Mutating an antibody Fv against a DUF4912 domain-containing protein

The starting design is an antibody Fv that sits mainly against loops of its target, a DUF4912 domain-containing protein from Bacteroidota. All structures and binding outcomes here are computed predictions, not laboratory measurements.

Target: MGSTGTVIEPVKVKPAIDLDTLVALNPALANDSYVYVHCNFRNRWRGMLIRIWSTTYLIDQATGAKSRLVHAENITLAPVWTMVPDKRDYSFLLIFEALPQSCKVFELLEDIPQAGGFHVGAILRNPSDVYHVDLT

Starting design: VH: QVQLKESGPGLVAPSQSLSITCTVSGFSLTDYGVNWVRQPPGKGLEWLGMIDKRGVTSYNSALKSRLSISKDNSKSQVFLKMNSLHTDDTARYYCAREEQYIIEYWGQGTTLTVSS VL: DIQMTQSPASLSASVGETVTITCRASGNIHRFLAWYQQKQGKSPQLLVYYASNLLDGVPSRFSGSGSGTQYSLKINSLQPEDFGSYYCQHSVDNPYTFGGGTKLEIK

Numbering runs sequentially along each chain. H: and L: mark the binder's heavy and light chains, and unprefixed residues belong to the target.

In CDR-H3, H:E99 and H:E104 form salt bridges with R44, close to the like-charged H:R97, while H:Q100 lies against F41, M48 and T136. CDR-H2 covers A115, G116, L109 and H119 and also reaches T136. On the light chain, L:Y49, L:Y50 and L:N53 follow the loop from W45 to M48, L:H30 and L:F32 meet W81, and L:N94 meets Q114 and A115.

Q: What does H:D52→Y/H:R54→Y do to the starting design?

A: Predicted binding is greatly reduced. H:Y52 trades the aspartate's hydrogen bond to the G116 backbone for one to the A115 backbone. H:Y54 bonds to the H119 backbone but lacks the arginine's contact with L109. L:N94 also loses hold of Q114 and A115, which suggests that the added rings crowd this loop and disturb its other partners.

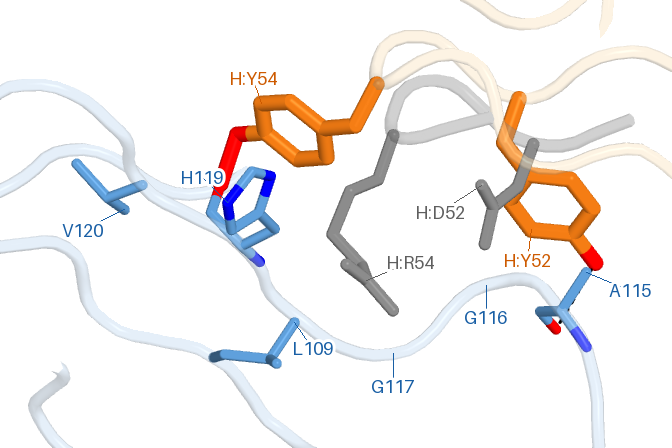
H:D52→Y/H:R54→Y near L109, A115, G116 and H119, with old side chains gray, new ones orange and target residues blue. These views use one predicted model apiece and draw its polar contacts as dashes; the discussion ignores those that don't recur across predictions.

Q: How does H:V56→L/H:I102→W fare?

A: The pair is predicted to be severely damaging. H:L56 only grazes A115, where valine sat snugly. H:W102 keeps the isoleucine's contact with W45, and L:Y50 moves from M48 to L49. Both positions stay hydrophobic but grow, so poor fit is plausible, though these modest contact changes hardly explain so large a drop.

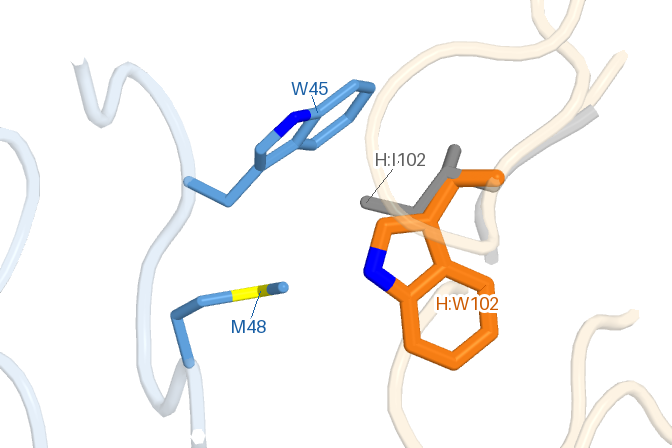
H:I102→W beside W45 and M48.

Q: What follows from H:Y101→D/L:N94→R?

A: Predicted binding is reduced. H:Y101 only brushed W81, and aspartate has no lasting contact there. L:R94 keeps the hydrogen bond to the A115 backbone but rests against A115 instead of Q114. H:E99 gains a hydrogen bond to W45, while H:K53 loses its bond to T136. Neither new charge finds a salt bridge, which may contribute.

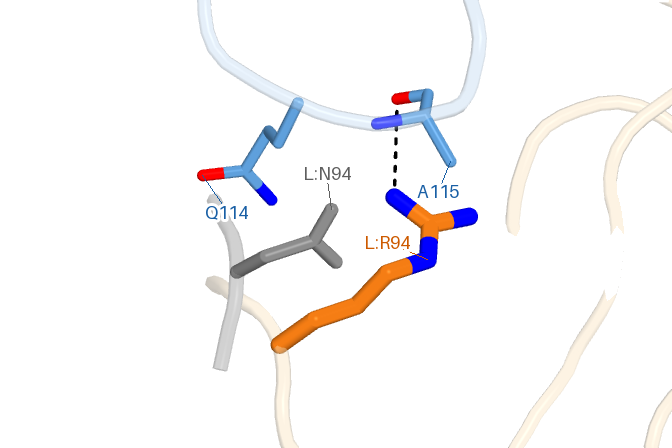
L:N94→R beside Q114 and A115.

Q: And H:Q100→R/L:Y49→L?

A: This mutant is predicted to be damaging. H:R100 retains the glutamine's neighbours and adds F118, but gives up the hydrogen bond to the T136 backbone. At the framework position, L:L49 still touches W45 but loses R46, including the backbone bond that leucine, lacking a hydroxyl, cannot make. The missing backbone bonds may outweigh the added packing.

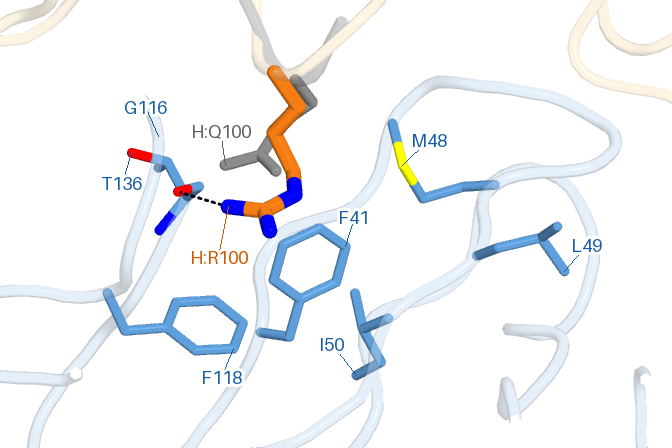
H:Q100→R among F41, M48, F118 and T136.

Q: What happens with H:D52→L/L:N94→D?

A: Predicted binding is reduced. H:L52 stays against A115, but its nonpolar side chain cannot replace the aspartate's hydrogen bond to the G116 backbone. H:M50 also loses A115. Since L:D94 preserves the asparagine's contacts, the heavy-chain mutation is the likelier cause, although it is not tested alone.

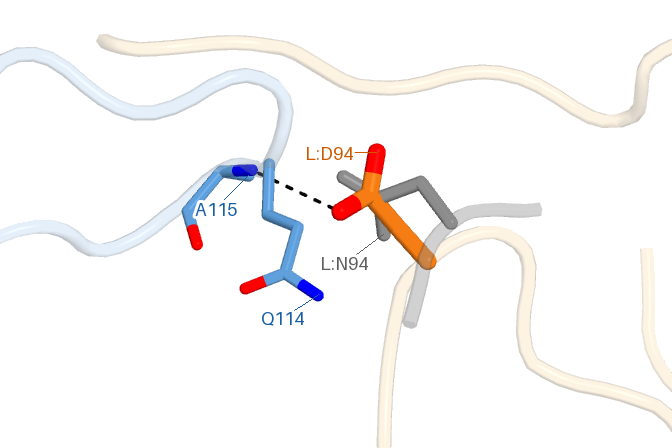
L:N94→D beside Q114 and A115.

Q: What is the effect of H:E104→A/L:N94→G?

A: The combination is predicted to be damaging. Alanine removes the H:E104 salt bridge to R44, leaving less negative charge to offset the nearby H:R97. Glycine loses the hydrogen bond to the A115 backbone and scarcely reaches Q114. Either loss could account for the result.

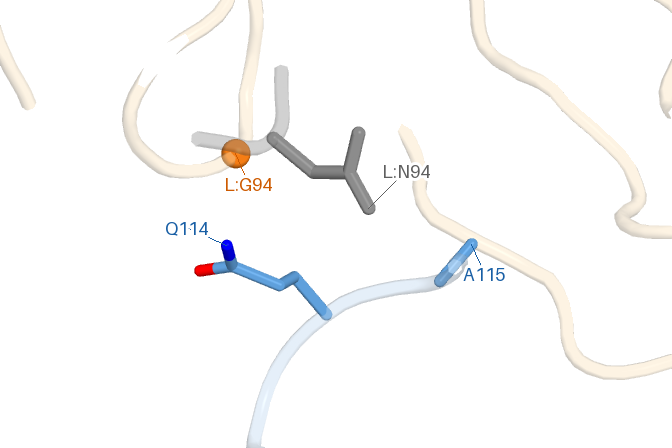
L:N94→G beside Q114 and A115.

Q: What about L:D93→E?

A: Predicted binding is improved, and this mutant becomes the running best. Glutamate keeps the negative charge and adds one methylene of reach. Both residues make only glancing contact with Q114, so the contacts do not explain the gain.

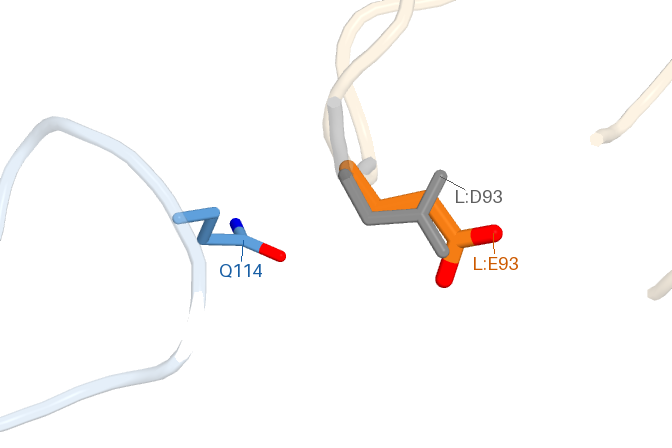
L:D93→E near Q114.

Q: How does the running best respond to L:F32→W?

A: Predicted binding is sharply reduced. Phenylalanine lay against both L49 and W81, whereas tryptophan keeps only W81, and the Fv settles differently on the target. Some contacts form elsewhere, but H:K53 loses its bond to T136, H:V56 leaves A115 and H:Q100 loses a bond to the R42 backbone. The larger ring probably fits this hydrophobic patch poorly.

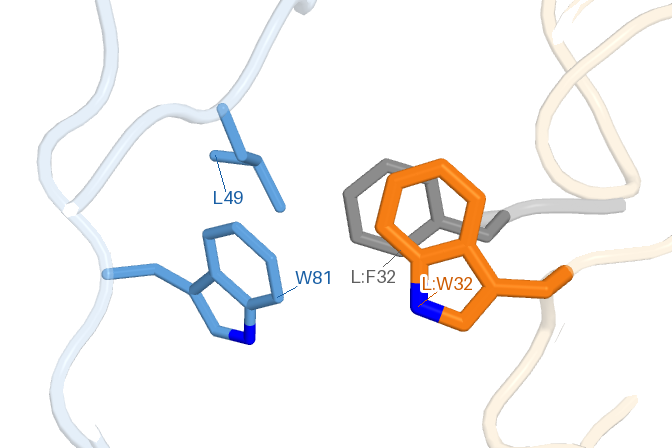
L:F32→W beside L49 and W81.

Q: What comes of H:Y101→G/L:N94→Q?

A: The pair is predicted to be advantageous, and both mutations join L:E93 in the running best. L:Q94 keeps the hydrogen bond to the A115 backbone, lies against both Q114 and A115, and bonds to Q114 through its own backbone. The longer neutral amide may suit this loop. H:G101 gives up the contact that tyrosine had by now made with M48, and H:Q100 loses some contacts, while H:E99 gains a bond to W45. Neither mutation can take sole credit.

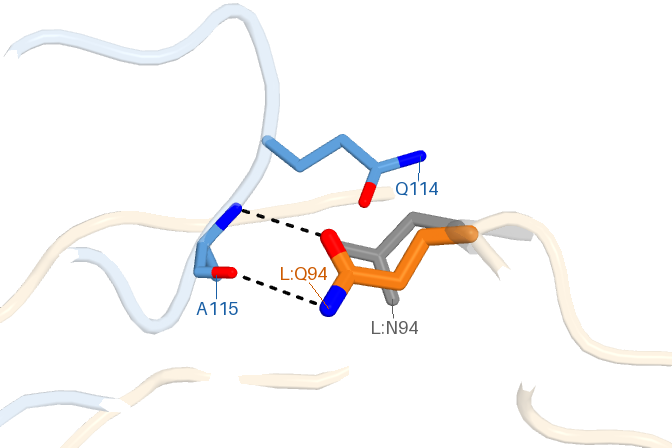
L:N94→Q beside Q114 and A115.

Q: How does H:K53→Q/L:E93→D compare?

A: Predicted binding is reduced. The lysine touched G2 and S3 and bonded to the backbone of T136, the target's last residue. The shorter, uncharged glutamine holds none of these. L:D93 gains a hydrogen bond to Q114 but undoes the earlier favorable mutation, so both changes may contribute.

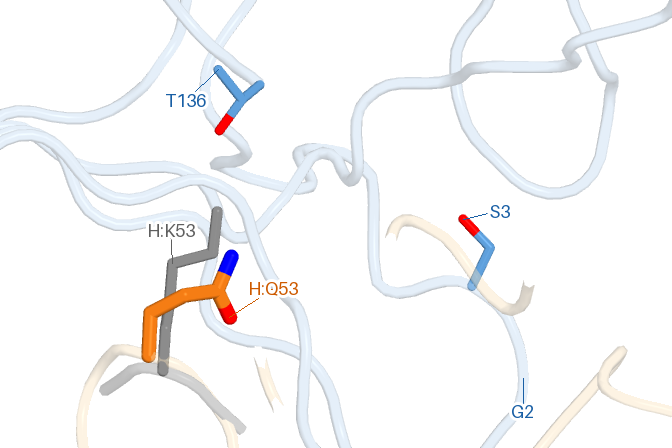
H:K53→Q with G2, S3 and T136.

Q: What does H:K53→R/L:F32→Y bring?

A: It is predicted to be damaging. H:R53 leaves G2 and S3, touches F118 and hydrogen bonds to G116, G117 and T136. L:Y32, with its added hydroxyl, only skims L49 and W81. The Fv repositions, and L:H30 loses W81 too. The new heavy-chain bonds may not compensate for the loosened hydrophobic patch.

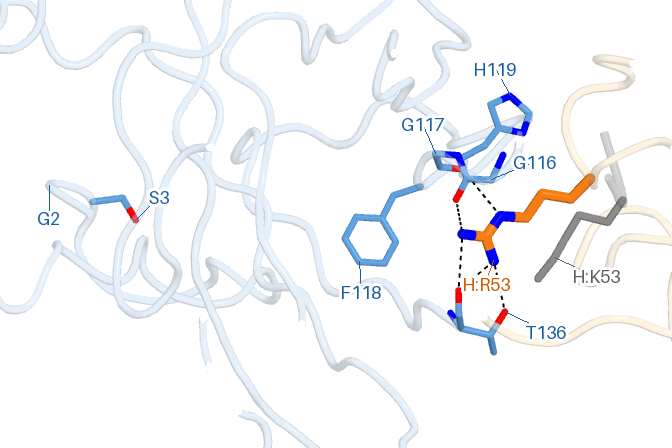
H:K53→R with G2, S3, G116, G117, F118 and T136.

Q: What if the pairing is H:K53→R/L:Y49→I?

A: Predicted binding is reduced. H:R53 bonds to T136 and touches H119 instead of G2 and S3. L:I49, like leucine earlier, keeps W45 but loses the tyrosine's packing and backbone bond at R46. The Fv again moves and L:H30 parts from W81. Both H:R53 mutants share this change, so the arginine may be partly responsible.

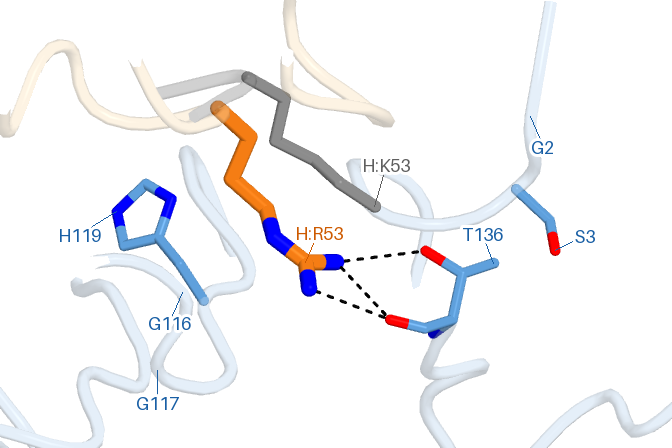
H:K53→R with G2, S3, H119 and T136.

Q: Where does H:G101→R/L:Y50→R lead?

A: Predicted binding is improved, and the running best takes on both mutations. Tyrosine lay against G47 and M48; L:R50 lies against G47 and L49 and adds a hydrogen bond to the G47 backbone. Its long, flexible side chain seems suited to reaching an exposed carbonyl. H:R101 just brushes W81, where glycine touched nothing. H:Q100 regains W45 and its bond to the R42 backbone but leaves M48, and H:E99 loses its bond to W45. The arginines are not tested separately.

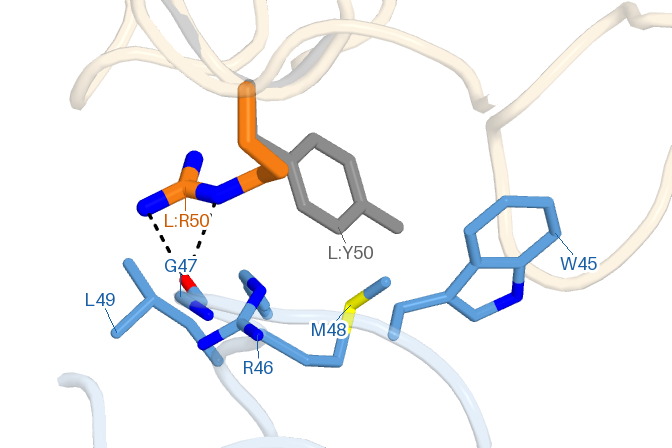
L:Y50→R beside G47, M48 and L49.

Q: What does L:H30→D/L:F32→L do?

A: This mutant is predicted to be damaging. L:D30 hydrogen bonds to W81 in place of the histidine's packing, while L:L32 loses L49 and hardly reaches W81. H:Q100 also loses W45. Removing both rings probably leaves the broad face of W81 poorly covered.

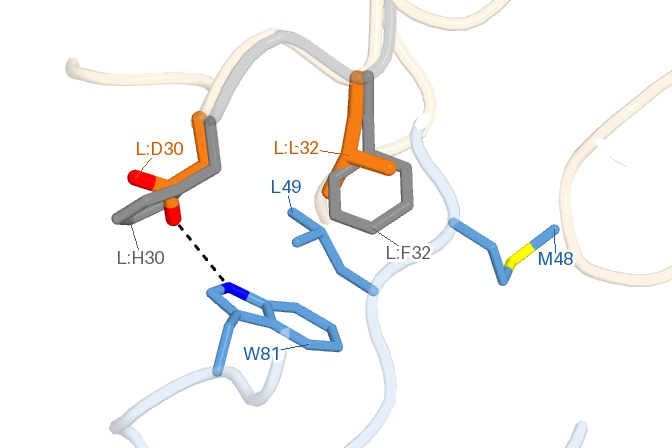
L:H30→D/L:F32→L near M48, L49 and W81.

The best design overall carries H:Y101→R/L:Y50→R/L:D93→E/L:N94→Q. Its predicted binding is greatly improved over the start, and its interface is modelled with confidence.

Final design: VH: QVQLKESGPGLVAPSQSLSITCTVSGFSLTDYGVNWVRQPPGKGLEWLGMIDKRGVTSYNSALKSRLSISKDNSKSQVFLKMNSLHTDDTARYYCAREEQRIIEYWGQGTTLTVSS VL: DIQMTQSPASLSASVGETVTITCRASGNIHRFLAWYQQKQGKSPQLLVYRASNLLDGVPSRFSGSGSGTQYSLKINSLQPEDFGSYYCQHSVEQPYTFGGGTKLEIK

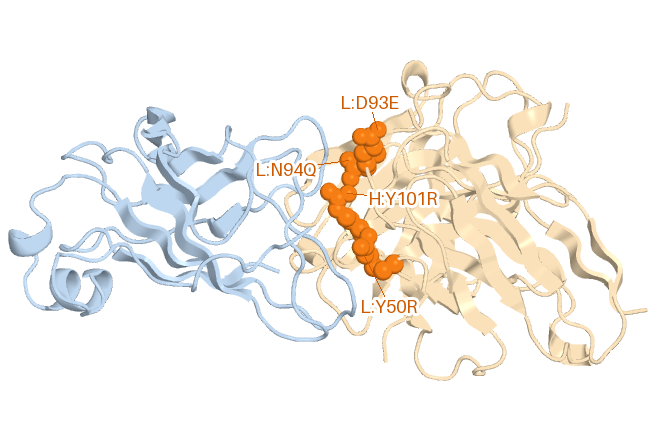
The final complex, with the target pale blue, the binder pale orange and side chains that differ from the start as orange spheres.

The predictions favor a binder that covers the target's hydrophobic residues with closely fitting side chains and hydrogen bonds to its exposed backbone. For packing, they favor phenylalanine at L:32 against L49 and W81, with L:H30 alongside, and the compact H:V56 and H:I102 against A115 and W45. Acidic H:E99 and H:E104 answer R44, and H:R54 spans L109 and H119.

Backbone bonds call for polar side chains of suitable reach: H:D52 at G116, H:K53 and H:Q100 at T136, L:Y49 and L:N53 at R46, L:R50 at G47 and L:Q94 at A115. Glutamate is preferred to aspartate at L:93, while H:101 accommodates very different side chains.

The predictions disfavor tryptophan at L:32 most directly. Evidence from paired mutations also argues against tyrosine or leucine there, aliphatic residues at L:49, replacing H:K53, added bulk at H:52, H:56 or H:102, and removing the charge at H:104.